Interviewer: A tryptophan sits on a helix of our target, a FabA-like domain protein from Spirochaetales. The target's sequence is MESETIRENLPQRIERDALIDLLPHKGKMFLLSRVTQHDTEAHTITSEYDITPECIFYEAASDGVPTWAGFEFMAQGISALTGITNKTLGRYPRPGFILSVSKFKAAVPYLKSGTTIVMKIKEDYRAEMTYSYNCELFASASDGEPAVSSTITVMETEDIMNLFKDE

The starting minibinder, 67 residues long, is GKRLAVVILLPLISDGADEDSPAVEHLVLRMIDGLWHVVFRTYDRKKAEKEFEKTVKEAIEERRARQ

Backbone model:
Amino acid sequence: MESETIRENLPQRIERDALIDLLPHKGKMFLLSRVTQHDTEAHTITSEYDITPECIFYEAASDGVPTWAGFEFMAQGISALTGITNKTLGRYPRPGFILSVSKFKAAVPYLKSGTTIVMKIKEDYRAEMTYSYNCELFASASDGEPAVSSTITVMETEDIMNLFKDE
Amino acid sequence: GKRLAVVILLPLISDGADEDSPAVEHLVLRMIDGLWHVVFRTYDRKKAEKEFEKTVKEAIEERRARQ
Repeated sequence: MESETIRENLPQRIERDALIDLLPHKGKMFLLSRVTQHDTEAHTITSEYDITPECIFYEAASDGVPTWAGFEFMAQGISALTGITNKTLGRYPRPGFILSVSKFKAAVPYLKSGTTIVMKIKEDYRAEMTYSYNCELFASASDGEPAVSSTITVMETEDIMNLFKDE
Repeated sequence: GKRLAVVILLPLISDGADEDSPAVEHLVLRMIDGLWHVVFRTYDRKKAEKEFEKTVKEAIEERRARQ
């Protein structure tokens, strides 16, 4: 039984300041501006990030961020879903580790500064503490097709030493 | 720290291609001083896999030397 904290019902829209308490990322590596939708029963979340030149992946030549960095924006969407789920269930946060990024399809080479990208995440399946997510990143909220799609697999574990054995 | 998160092999698939296409660019990404870097990129899957393994080995050795 892991109910060591108070269960919380979180609003659908969660601004950056409230997200900080849900996620392990800090400082410049905190790559979420807000959550706009979540469903902890269907295991879905929509998050957004406002790209500015202050982004750690920003490249002046393109005035944007390279789409390969999209894996990190999507991974932080996964972390937000996990964090919200733990709060809803009254559980403490747990570390999650990326095991793989696969089927990473990018329609454009860069995501432009001055835009808000949208990450839509849905859990596909889970097995033995491993969780697979179908992830989509849209270059703007009005786009009907993703600029990036990928499958990201994460392991959730309290035993960090098992990760060292995979070396 | 999360050792698996310090090196990633990312098969970047361009629009209209599939994951088995020779047009897939394979990126080796390494976390260096809190920032992801593309340290190697190629369209040759075997070269990318070899460089990924080499990069993982180097990252492990550097971590042990810092310890």

Designer: Every structure and binding outcome we discuss is computed rather than measured.

Interviewer: Binder Asp15 makes a backbone hydrogen bond with target Ala106 and touches Ala107. Does proline in place of Asp15 improve affinity?

Designer: Yes, predicted affinity improves, and proline stays. It keeps the Ala107 contact without the hydrogen bond, while binder Leu4 gains target Phe164. Proline may usefully stiffen this loop.

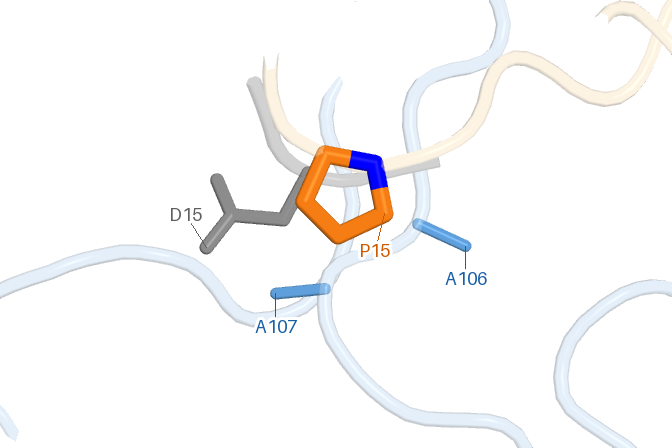
Proline in place of Asp15 by target Ala106 and Ala107, with the old side chain gray, the new orange and target residues blue. Here and below, any dashes link polar atoms that lie close in one sampled model; the text goes by what most predictions agree on, which may be fewer bonds.

Interviewer: Binder Trp36 lies against target Phe57, Trp68, Phe71 and Glu72, hydrogen-bonding to that glutamate. What would you expect from tyrosine in place of Trp36?

Designer: Expect weaker binding than the best design so far, so tryptophan stays. No reliable pose emerges. Tyrosine probably cannot both cover the aromatic patch and reach the glutamate.

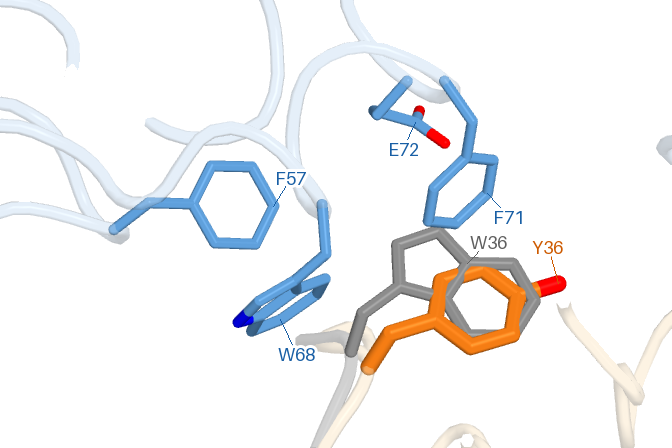
Tyrosine in place of Trp36, with target Phe57, Trp68, Phe71 and Glu72.

Interviewer: Next door, binder Leu35 touches target Ile56 and Phe57. With lysine in place of Leu35, is the hold any different?

Designer: Yes, it is predicted to hold better, and lysine is carried forward. It keeps both contacts and hydrogen-bonds to the Ile56 backbone, which may explain the gain.

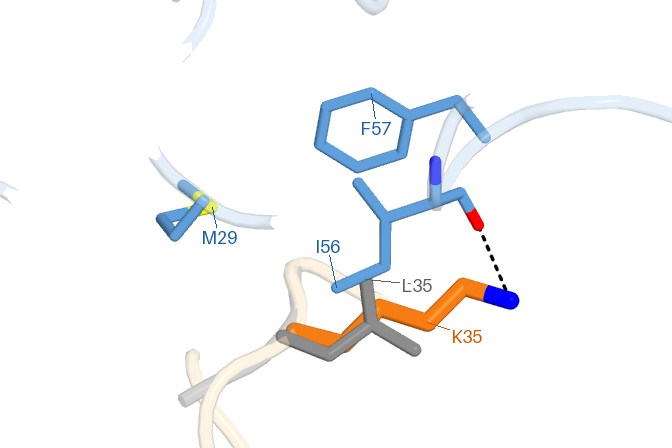
Lysine in place of Leu35, with target Met29, Ile56 and Phe57.

Interviewer: The binder's loop residue Ile13 contacts target Lys103, Phe104 and Lys105, with backbone hydrogen bonds to Phe104 and Ala106. What's the verdict on arginine in place of Ile13?

Designer: Unfavourable, with far weaker predicted binding, so isoleucine stays. The binder cannot be placed with confidence. Isoleucine's branched side chain may favour the extended shape that backbone pairing needs.

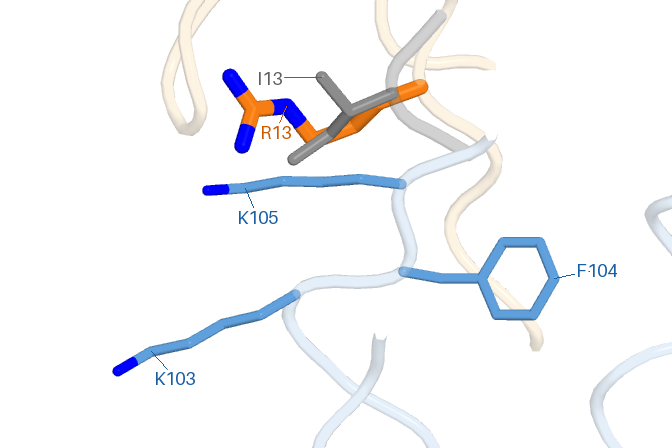
Arginine in place of Ile13, with target Lys103, Phe104 and Lys105.

Interviewer: Leu4, on the binder's first strand, now just grazes target Ile98. Does alanine in place of Leu4 reduce the hold?

Designer: Yes, the predicted hold is greatly reduced, and leucine stays. No convincing complex forms in the model, which so slight a contact doesn't explain.

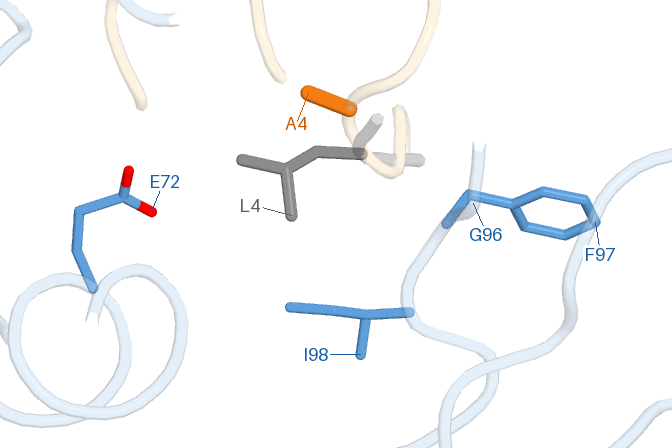
Alanine in place of Leu4, with target Phe97 and Ile98.

Interviewer: Binder Arg3 brushes target Phe97. Does aspartate in place of Arg3 improve affinity?

Designer: No, computed affinity drops, so the mutation is set aside. Aspartate skims target Met161, and the Phe97 contact passes from binder Ala5 to Leu4. The charge reversal may seat this strand less well.

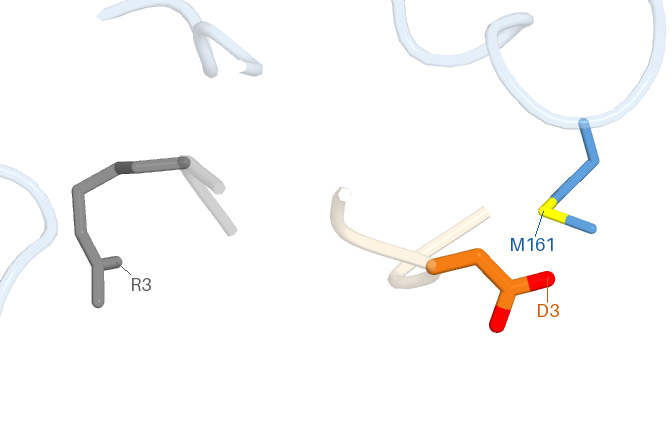
Aspartate in place of Arg3 near target Met161, with the old binder laid onto the new pose.

Interviewer: Leu10, on the binder's second strand, rests against target Phe71, Val101 and Phe104. What should we expect from threonine in place of Leu10?

Designer: Expect much weaker binding, so leucine stays. There is no trustworthy pose. Threonine is probably too short and polar for this greasy patch.

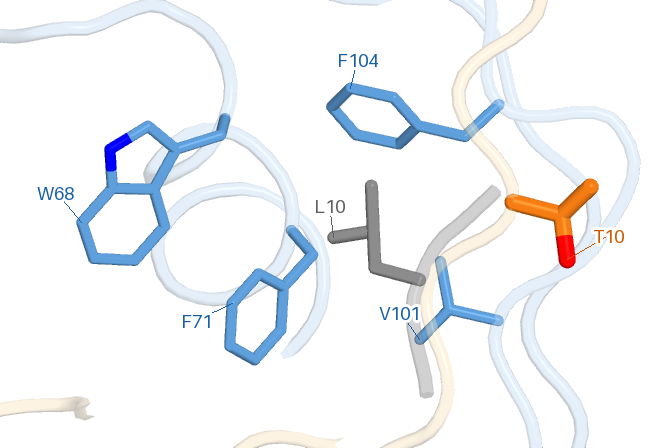
Threonine in place of Leu10, with target Trp68, Phe71, Val101 and Phe104.

Interviewer: Against those same three residues, does methionine in place of Leu10 change the hold?

Designer: Not really; the prediction is about the same, and leucine remains. Methionine keeps all three contacts and adds target Trp68, suggesting that either sizeable nonpolar side chain suits the patch.

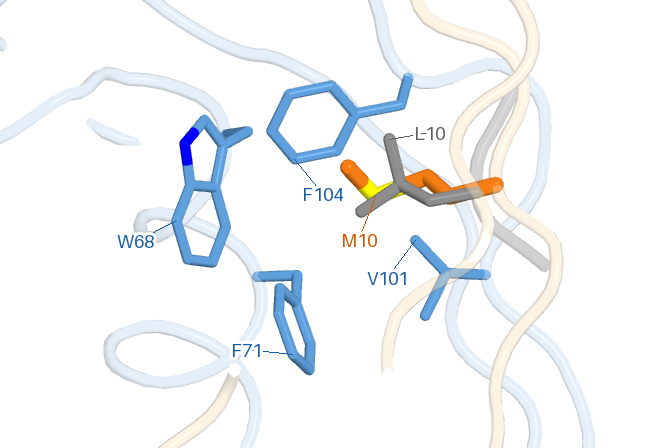
Methionine in place of Leu10, with target Trp68, Phe71, Val101 and Phe104.

Interviewer: Further along that strand, binder Leu12 touches target Phe104. Your verdict on valine in place of Leu12?

Designer: Favourable: predicted binding improves, and valine is kept. It still touches Phe104, while binder Leu10 trades target Phe71 for Trp68. Valine's preference for strands may help.

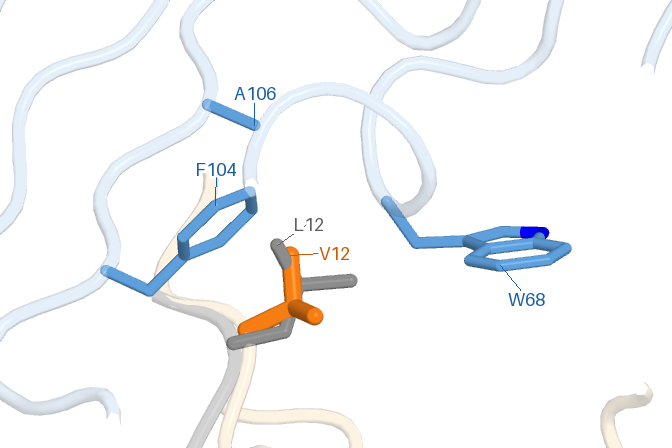
Valine in place of Leu12, with target Trp68, Phe104 and Ala106.

Interviewer: Ile60, in the binder's helix, has no consistent target contact. Does arginine in place of Ile60 weaken the hold?

Designer: Yes, the modelled hold falls sharply, so isoleucine stays. The pose becomes uncertain. Contacts don't explain this; perhaps isoleucine supports the binder's own fold.

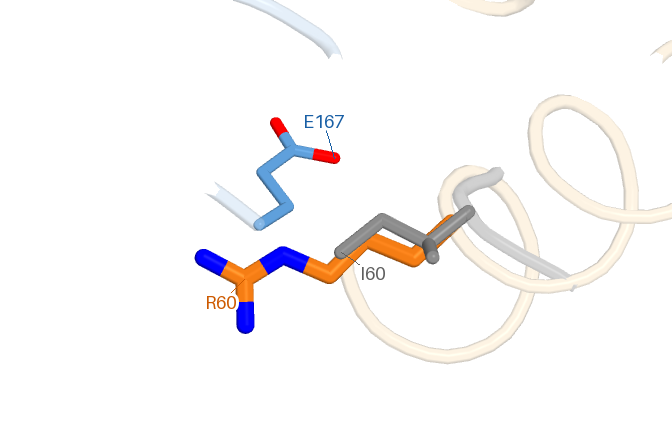
Arginine in place of Ile60, laid onto the earlier pose, with target Glu167.

Interviewer: This step combines alanine in place of Arg3, proline in place of Val6, leucine in place of Ile8 and proline in place of Ser14. Arg3 now touches target Leu163, Val6 has no stable partner, Ile8 meets target Phe71, and Ser14 grazes target Ala106. Does affinity improve?

Designer: Yes, predicted affinity improves, and all four are carried forward. The pose shifts: binder Leu8 reaches target Val101 as well as Phe71, and binder Ile13 gains packing against target Phe104. Ala3 and Pro6 make no lasting contact, and Pro14 still grazes Ala106. No single mutation can take the credit.

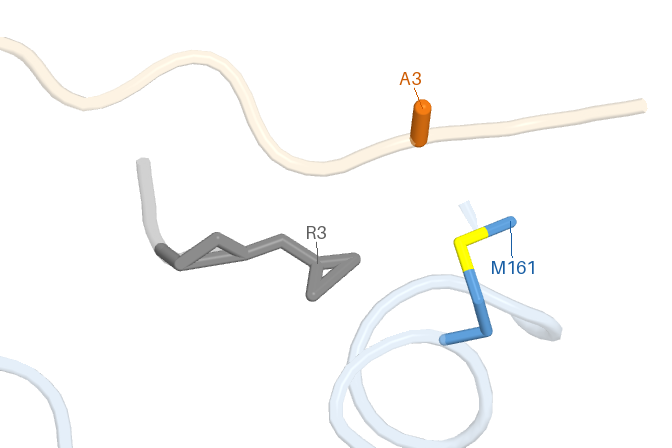
Alanine in place of Arg3 near target Met161, with the old binder laid onto the new pose.

Interviewer: Now take glycine in place of Ala3, isoleucine in place of Leu4, threonine in place of Glu19 and proline in place of Leu27. Ala3 has no steady partner, Leu4 touches target Phe164, Glu19 brushes target Lys103, and Leu27 meets target Trp68. What would you expect?

Designer: Expect far weaker binding, so none is kept. No dependable pose appears. Proline could disrupt the binder's third strand, but its effect isn't isolated.

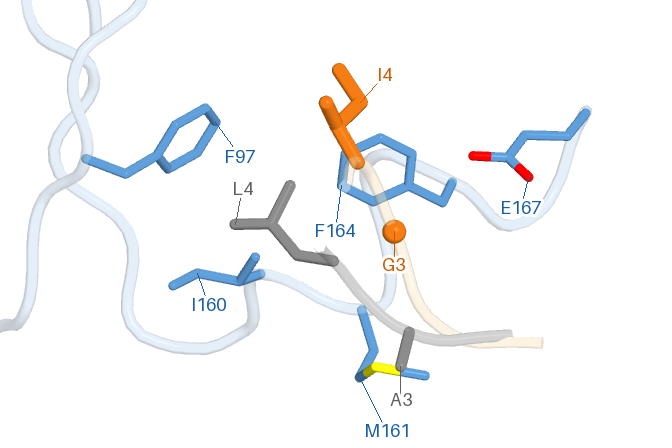
Isoleucine in place of Leu4 and glycine in place of Ala3, laid onto the earlier pose, with target Phe97, Met161 and Phe164.

Interviewer: Consider glutamine in place of Leu8, leucine in place of Ile13, arginine in place of Glu19 and glutamate in place of Lys35. Leu8 touches target Phe71 and Val101, Ile13 lies along target Lys103 to Lys105, Glu19 brushes Lys103, and Lys35 meets target Ile56 and Phe57. Is the hold different?

Designer: Yes, it loses much of its predicted hold, and all four are dropped. Gln8 only skims target Ile98 and Val101, Leu13 keeps the backbone bonds but loses Lys103, and Arg19 and Glu35 make no stable contact. Lost packing at several positions probably adds up.

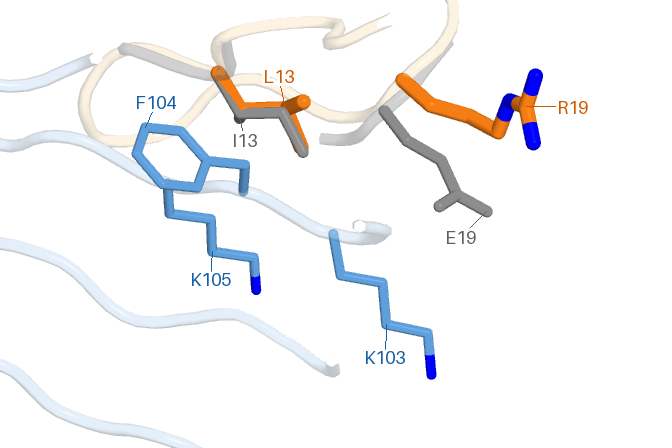
Leucine in place of Ile13 and arginine in place of Glu19, with target Lys103, Phe104 and Lys105.

Interviewer: What's the verdict on glycine in place of Glu19, the loop residue brushing target Lys103?

Designer: Neutral. Predicted binding is about unchanged, and glutamate stays. Glycine loses that light contact, which apparently contributes little.

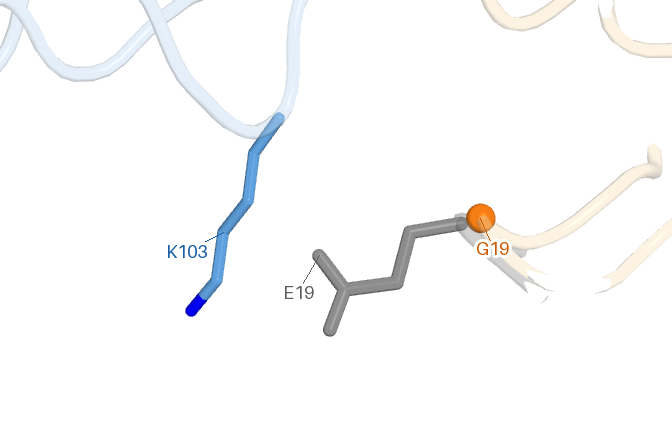
Glycine in place of Glu19, with target Lys103.

Interviewer: Does lysine in place of Leu4, which rests on target Phe164, reduce the hold?

Designer: No, the modelled hold is essentially unaffected, and leucine remains. Lysine finds no steady partner, so that contact seems dispensable. Given alanine's result, length may matter here, though the surrounding design differs.

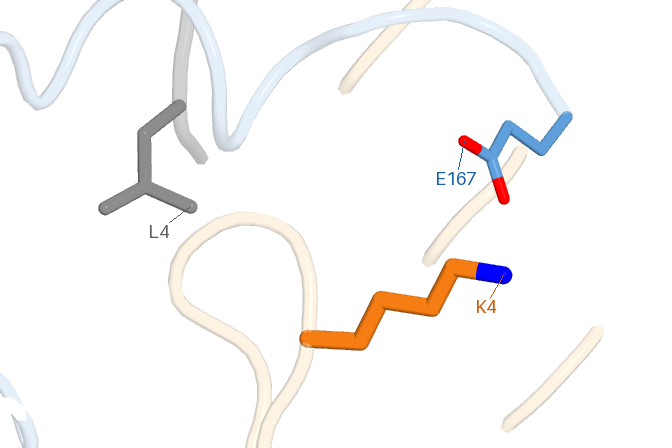
Lysine in place of Leu4 near target Glu167, with the old binder laid onto the new pose.

Interviewer: Binder Leu27 lies against target Trp68. Does tyrosine in place of Leu27 improve affinity?

Designer: No, computed affinity is steady, so leucine stays. Tyrosine also meets Trp68, and either side chain seems able to cover that ring.

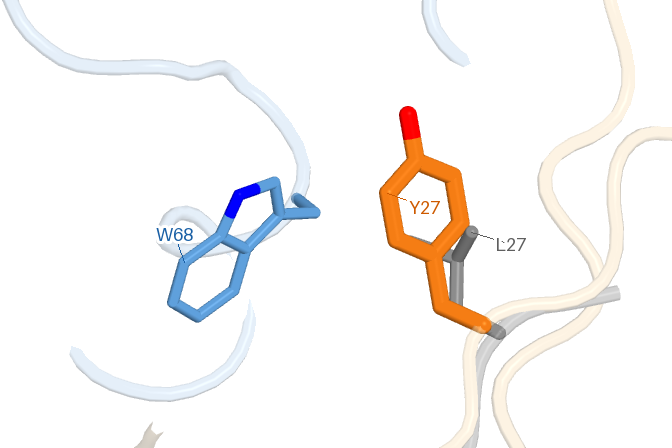
Tyrosine in place of Leu27, with target Trp68.

Interviewer: Binder Pro11 lightly touches target Val101 and Phe104. What do you expect from tyrosine in place of Pro11?

Designer: Expect roughly unchanged binding; proline stays. Tyrosine only grazes Phe104, so its bulk probably goes unused.

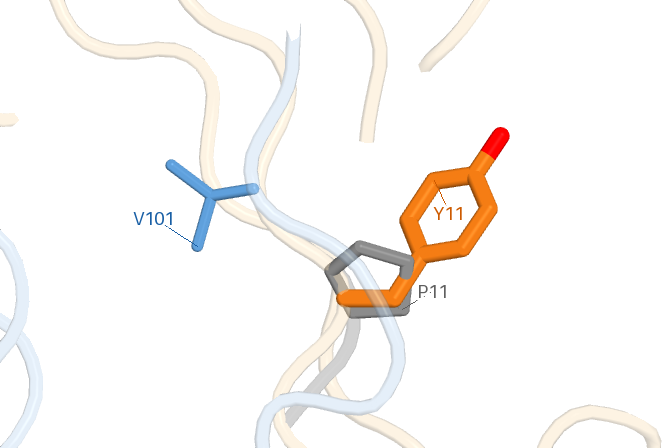
Tyrosine in place of Pro11, with target Val101.

Interviewer: Binder Pro6 has no stable contact, while Lys35 touches target Ile56 and Phe57 and hydrogen-bonds to the Ile56 backbone. With glycine in place of Pro6 and tyrosine in place of Lys35, does the hold change?

Designer: Yes, it is predicted to hold better, and both are kept. Tyrosine lies against target Met29 and Ile56 without the hydrogen bond, and Gly6 has no steady partner. Ring packing or a freer loop could be responsible.

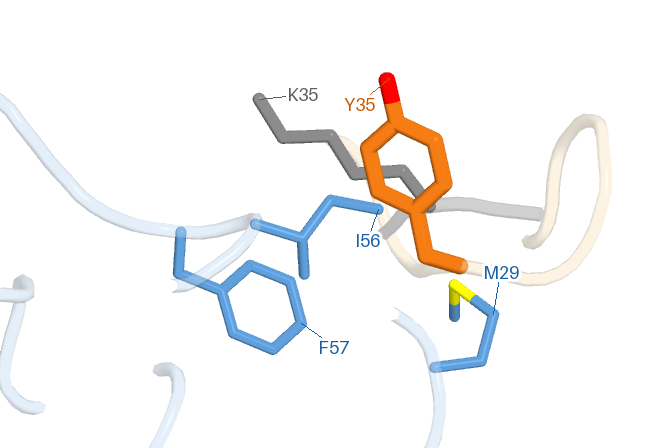
Tyrosine in place of Lys35, with target Met29, Ile56 and Phe57.

Interviewer: Which design ranks best overall?

Designer: The one carrying Ala3, Gly6, Leu8, Val12, Pro14, Pro15 and Tyr35. It has a confidently modelled interface and is predicted to bind far better than the start. Its sequence is GKALAGVLLLPVIPPGADEDSPAVEHLVLRMIDGYWHVVFRTYDRKKAEKEFEKTVKEAIEERRARQ

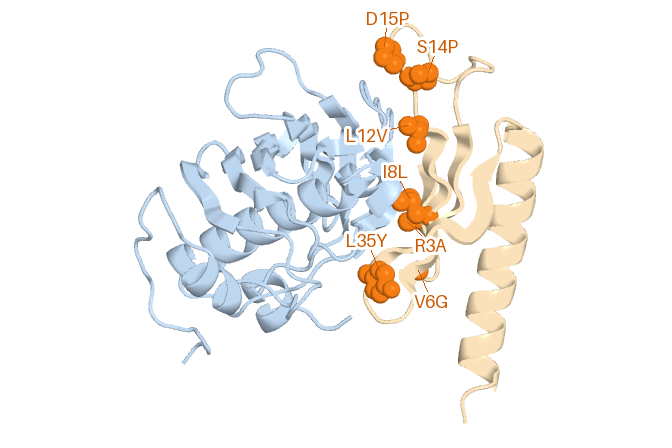
The final complex, with the target pale blue, the binder pale orange and side chains that differ from the start as orange spheres.

Interviewer: So what does this target want from a binder?

Designer: The predictions favour nonpolar cover for target Trp68, Phe71, Val101 and Phe104, supplied by binder Leu8, Leu10, Val12, Leu27, Leu29, Trp36 and Val38. Binder position 10 takes leucine or methionine, 27 takes leucine or tyrosine, and 36 prefers tryptophan, which also hydrogen-bonds to target Glu72.

They also favour backbone pairing: binder Ile13 with target Phe104 and Ala106, and binder Gly1 and Ala3 with target Val101 and Leu99. Proline suits binder position 15, and lysine or tyrosine suits 35, beside target Ile56.

In the binder, they argue against a short polar residue at 10, tyrosine at 36, arginine at 13 and aspartate at 3. Alanine at 4 and arginine at 60 also fare badly, so a residue with little target contact isn't necessarily free to change.